# Reshaping a minibinder against a SarA/Rot regulator

The starting design is a 91-residue minibinder with two helices joined by a long loop. It lies against a SarA/Rot family transcriptional regulator from Staphylococcus pseudintermedius.

Target sequence: MYTEIKKKYSLTYEELFILTFILEHQQETYNVKDIIRSSKFKPYYITKAMQKLKDFGFLTKKRNEQDERTVIIEVSKEQYEKIASLFNEIETLL

Starting binder: SRKALIRALKKALRARRRRNTEIIAAVMNILNPPAPDEEDLEGADFDNLPPEPEEPPPETEETAALRKKAGAAMVDMIKTRKIYVELSKLE

Predicted structure:
Amino acid sequence: MYTEIKKKYSLTYEELFILTFILEHQQETYNVKDIIRSSKFKPYYITKAMQKLKDFGFLTKKRNEQDERTVIIEVSKEQYEKIASLFNEIETLL
Amino acid sequence: SRKALIRALKKALRARRRRNTEIIAAVMNILNPPAPDEEDLEGADFDNLPPEPEEPPPETEETAALRKKAGAAMVDMIKTRKIYVELSKLE
Repeated sequence: MYTEIKKKYSLTYEELFILTFILEHQQETYNVKDIIRSSKFKPYYITKAMQKLKDFGFLTKKRNEQDERTVIIEVSKEQYEKIASLFNEIETLL
Repeated sequence: SRKALIRALKKALRARRRRNTEIIAAVMNILNPPAPDEEDLEGADFDNLPPEPEEPPPETEETAALRKKAGAAMVDMIKTRKIYVELSKLE
């Protein structure tokens, strides 16, 4: 149930979507625009969710060296394991 | 062949994920407060976001039903992702 997930983890739909996108694609880096375009969410709410996930330690922000207007996120192997572990816990609630 | 079957199943699961994503996004675009100008925010630095809009109005029966629909789509997305991962192990 989503209500139980929100109560226990304080994650919104946008945050959960981003995490599932990362787990599905399993890349070291992501262009934030690609995530926004794949989702149909409003960019503001995806960007806000990205900031919260960064603050929780699930990803790291990086600017593209060749194009400063492009925002790149990095997801280390350790961060992937943290995300995967979180979803293993969430699946026990469903 | 086995590989062709797994690819077909994975394709079906990706299509189901897209449908769930569309449902969730459509609901949240209705329920979230109006966003700031999107052109100014695409690619924006996370640290420079405008402040959140004011507190949303009290929930109604209609907004609660929408949240329940989005929640069901999210649960389905999480469950089908597990199946997708297991299929990838069989390739």

Helix 1 runs past the target's E24, F17 and F41, the loop drapes around its Y44 and reaches its K61, and helix 2 covers its Y13, L23 and L94. All structures and binding effects here come from computation, not laboratory measurement. Each variant carries several swaps in the binder and is compared with the parent, the best design so far.

## Variant 1

Problem: What do M28L, N32F and M74V do?

Solution: Computed binding goes down. In the loop, F32 still touches the target's Y45 but cannot make asparagine's hydrogen bond to the target's E14, a possible cause. Both helix swaps, L28 and V74, keep their old contacts.

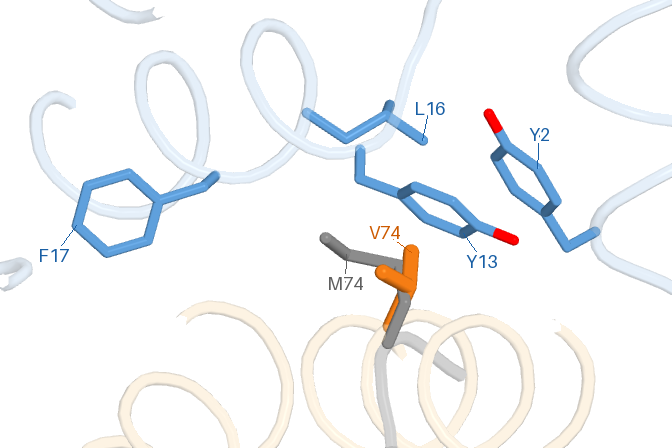
Binder swap M74V beside target Y2, Y13, L16 and F17, with the old side chain gray, the new one orange and target residues blue. In every panel, a dashed line is a polar contact in that particular model; the text counts only contacts that most of the models share.

## Variant 2

Problem: How do A25E, P36I and P50K fare?

Solution: This is a poorer predicted binder. Both loop prolines rest against the target's Y44 in the parent, and neither replacement holds a steady contact. Their rigid rings may help shape the loop around that tyrosine. On helix 1, E25 keeps alanine's partners.

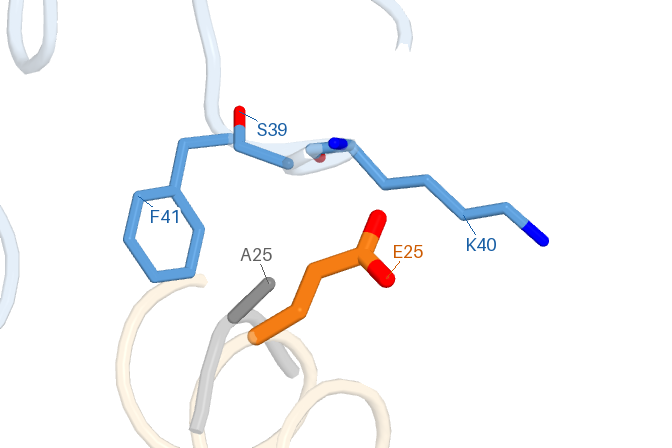
Binder swap A25E near target S39, K40 and F41.

## Variant 3

Problem: What follows from R17H and M28F in helix 1?

Solution: Computed binding goes down sharply. The shorter H17 gives up arginine's hydrogen bond to target T20 and salt bridge to target E24. The bulkier F28 leaves target Y13 for E14 and Y45, perhaps displacing the binder's N32, which loses its bond to E14.

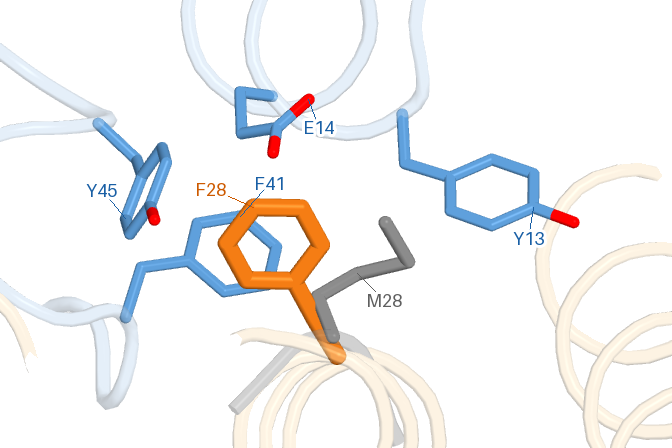
Binder swap M28F among target Y13, E14, F41 and Y45.

## Variant 4

Problem: What happens with A44G and R81L?

Solution: The result is a better predicted binder and becomes the parent. On helix 2, R81 lies against target L23, whereas L81 also covers T20 and E24, suggesting that a compact nonpolar group fits there. Glycine's flexibility may let the loop settle, since the binder's G43 gains a backbone hydrogen bond with target V71. Either swap could be responsible.

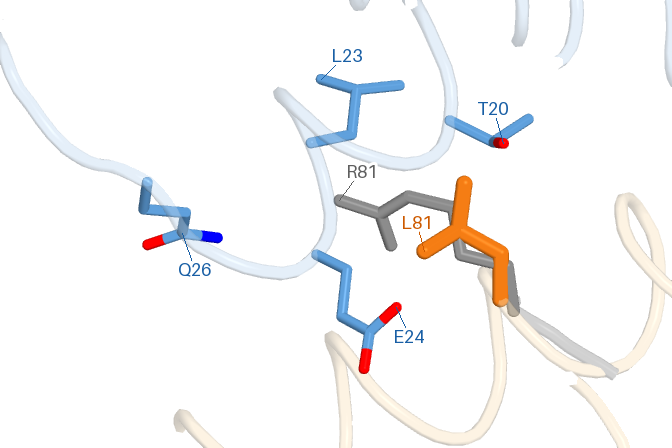
Binder swap R81L near target T20, L23, E24 and Q26.

## Variant 5

Problem: How does the parent respond to P56G, M77R and I83R?

Solution: Computed binding goes down. On helix 2, R77 reaches target F17 and hydrogen-bonds to T20, which methionine only grazes. The binder's R17 loses its hold on T20, so the arginines may compete. Binder positions 56 and 83 have no steady target contact before or after.

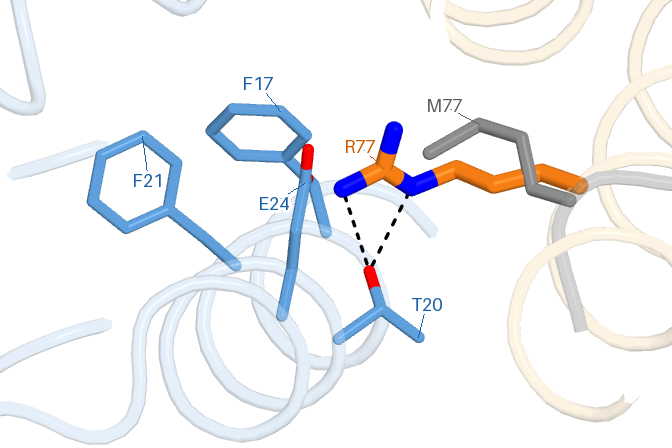
Binder swap M77R facing target F17, T20, F21 and E24.

## Variant 6

Problem: What comes of R17M, E38Q and A70D?

Solution: They make a poorer predicted binder. M17 touches target E24 but drops arginine's polar bonds. In the loop, Q38 shifts from target P43 to Y44, while D70 on helix 2 sets a charge against target Y13. The binder's N29, N32 and P33 lose their original hydrogen bonds, so blame is hard to assign.

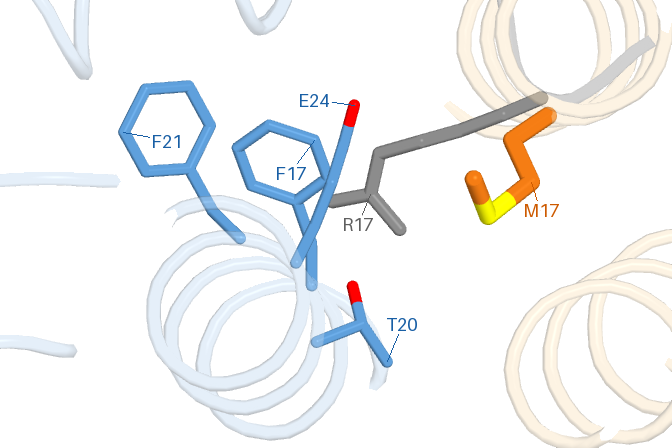
Binder swap R17M with target F17, T20, F21 and E24.

## Variant 7

Problem: Where do G44Y, A70M and K82N lead?

Solution: Computed binding goes down. The binder's new tyrosine meets the target's Y44, but the loop's backbone bond to target V71 disappears, possibly because the ring needs room. On helix 2, M70 stays on target Y13, and N82 trades a salt bridge with target E91 for a hydrogen bond.

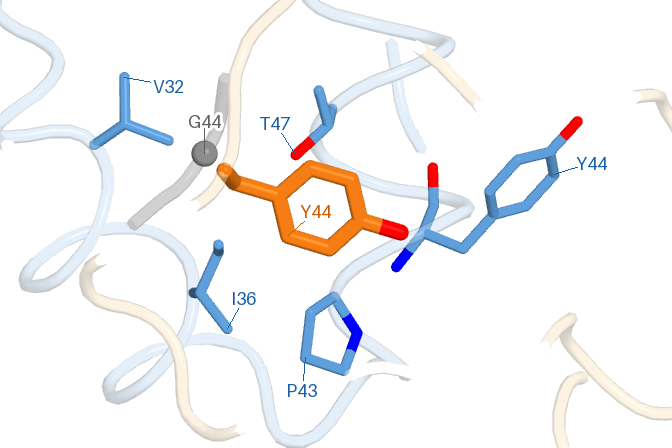
Binder swap G44Y near target V32, I36, P43, Y44 and T47.

## Variant 8

Problem: What is the effect of I24Y, E42L and F46M?

Solution: This is a much poorer predicted binder. In the loop, M46 keeps most of phenylalanine's partners but loses target K61, as do the binder's D45 and D47. The aromatic ring may anchor this stretch. L42 picks up target P43. On helix 1, Y24 bonds to the backbone of target Y13 and E14, but the binder's G71 loses its bond to Y13.

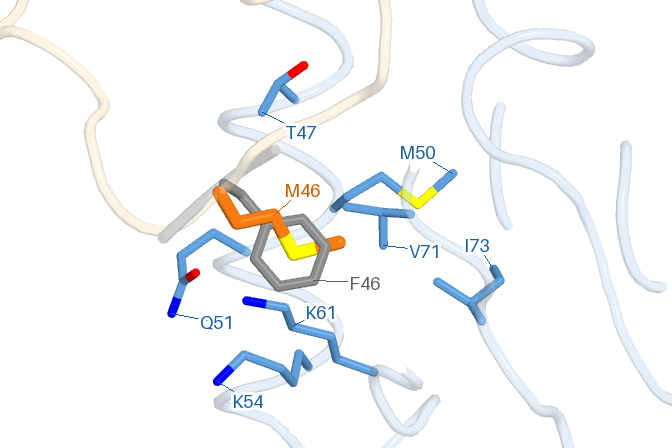
Binder swap F46M amid target T47, M50, Q51, K54, K61, V71 and I73.

## Variant 9

Problem: What do the loop swaps L41A and P56G change?

Solution: Computed binding holds about level, so the parent stays. A41 still touches target Y44 and adds a backbone hydrogen bond to T47, perhaps offsetting the loop's lost bond to target V71. Binder position 56 again makes no steady contact.

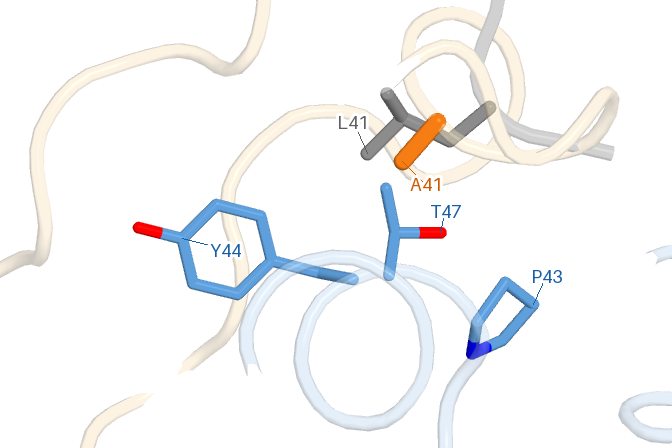
Binder swap L41A beside target P43, Y44 and T47.

## Variant 10

Problem: How do A25W, N29D and N32Y work out?

Solution: Computed binding goes down. W25 spreads across target S38 to F41, and Y32 keeps a hydrogen bond to target E14. However, D29 loses the bond to target K40's backbone, plausibly because aspartate lacks asparagine's hydrogen donor. The binder's T21 also leaves target S39.

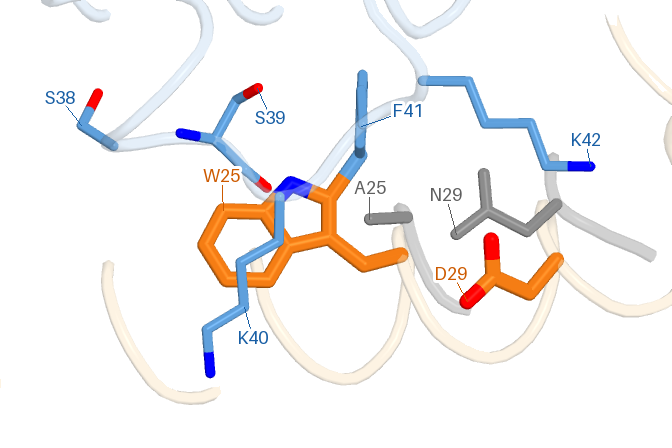
Binder swaps A25W and N29D along target S38, S39, K40, F41 and K42.

## Variant 11

Problem: What about A25E with D45I?

Solution: The pair gives a poorer predicted binder. E25 adds a hydrogen bond to target K40's backbone, but uncharged I45 forfeits the salt bridge with target K61. That loss may loosen the loop, as the binder's F46 also leaves target T47.

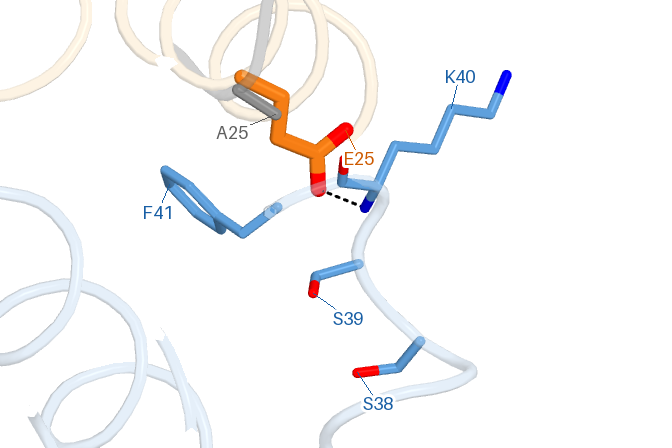
Binder swap A25E against target S38, S39, K40 and F41.

## Variant 12

Problem: What results from M28R, G44A and L81R?

Solution: Computed binding goes down. Undoing variant 4's swaps removes position 81's contact with target T20 and the loop's backbone bond to target V71. R28 gains a salt bridge with target E14, but its charge between the target's Y13 and F41 may carry its own cost.

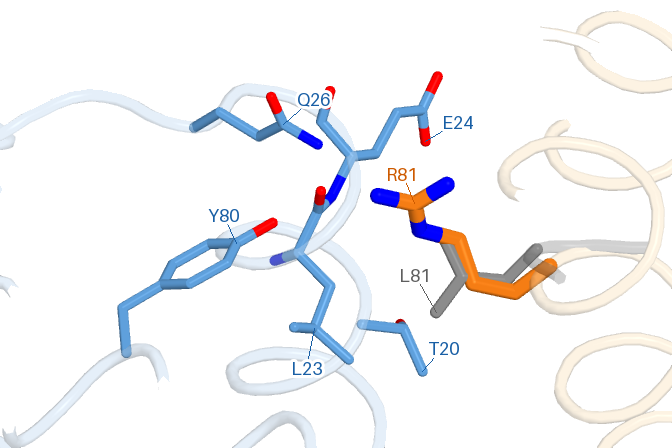
Binder swap L81R near target T20, L23, E24, Q26 and Y80.

## Variant 13

Problem: How do R17M, E52P and Y84F perform?

Solution: Computed binding goes up, and this becomes the parent. M17 and, on helix 2, F84 lie against target E24, whose salt bridge passes to the binder's R14. In the loop, P52 exchanges a salt bridge with target K48 for contact with Y44, a natural partner for proline's ring. R17M also appears in variant 6, so its companions seem to matter.

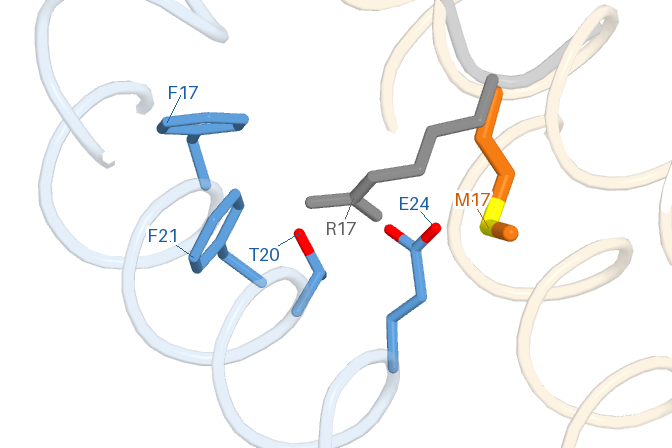
Binder swap R17M beside target F17, T20, F21 and E24.

## Variant 14

Problem: What do G43A and M77R bring?

Solution: Computed binding is essentially unchanged, and the parent stays. Like glycine, A43 only brushes the target. R77 touches target F17 and bonds to T20 and E24, now without a rival arginine at binder position 17. The contacts do not explain why no gain follows.

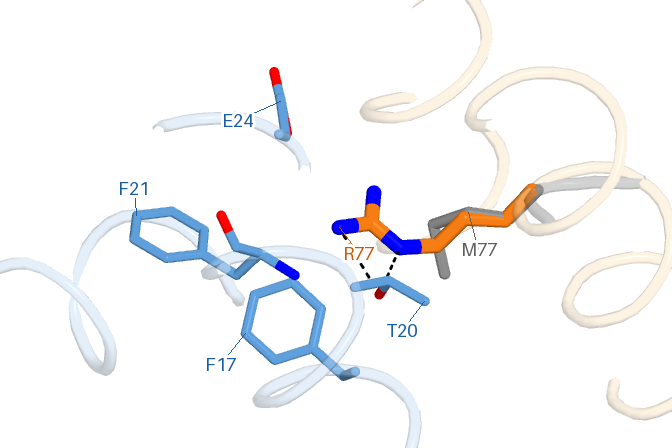
Binder swap M77R near target F17, T20, F21 and E24.

## Variant 15

Problem: What if M77R comes with K82R?

Solution: This is a comparable predicted binder and is not carried forward. R77 repeats its contacts, while R82 keeps the salt bridge to target E91 and adds a hydrogen bond to N88. The binder's F46 shifts from target T47 and M50 toward K33 and I36, possibly cancelling any benefit.

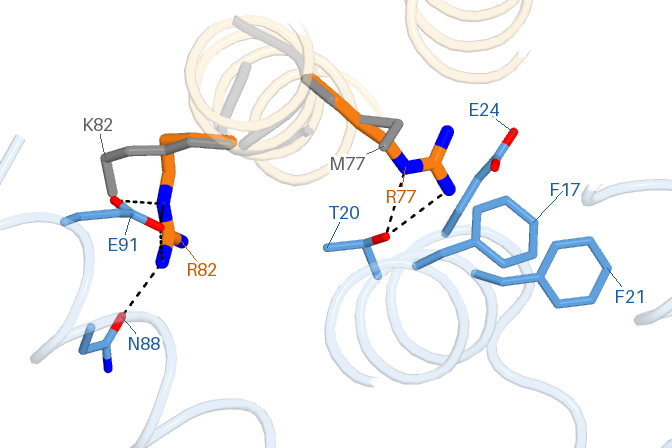
Binder swaps M77R and K82R with target F17, T20, F21, E24, N88 and E91.

## Variant 16

Problem: How does L41A combine with M77R?

Solution: Computed binding again stays about level, leaving the parent in place. A41 loses leucine's contact with target P43, and R77 makes the same bonds as before. Exposed polar bonds may add little because water offers similar partners.

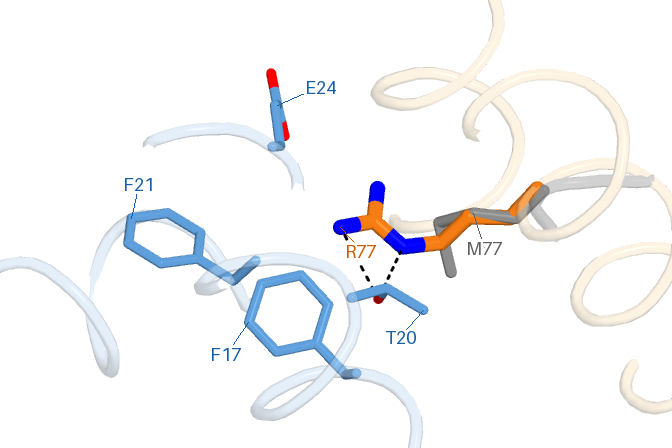
Binder swap M77R alongside target F17, T20, F21 and E24.

## What the target wants

The best design is variant 13, carrying R17M, A44G, E52P, R81L and Y84F. It is a far better predicted binder than the start, with a confidently modelled interface.

Final binder: SRKALIRALKKALRARMRRNTEIIAAVMNILNPPAPDEEDLEGGDFDNLPPPPEEPPPETEETAALRKKAGAAMVDMIKTLKIFVELSKLE

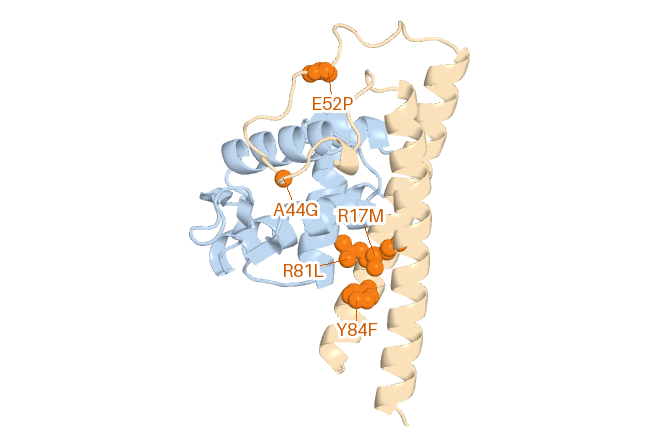
The final complex, with the target pale blue, the binder pale orange and side chains that differ from the start as orange spheres.

Because the swaps come in groups, lessons about single positions are inferences. The predictions favor nonpolar binder residues I24, M28 and M74 around the target's Y13, with V75 and I78 near its L94. They favor M17, L81 and F84 beside the target's E24, with the binder's R14 supplying a countercharge, and lysine or arginine at binder position 82 facing the target's E91.

From helix 1 through the loop, the favored binder has hydrogen-bonding N29 and N32, flexible G44, aromatic F46, acidic D45 and D47 facing the target's K61 and R63, and P52 on the target's Y44. The predictions argue against bulk at binder positions 24, 25 and 44, replacing M28 or F46, and stripping the loop of its prolines or the charge at position 45. Extra contacts alone, such as those of the binder's R77, do not ensure better computed binding.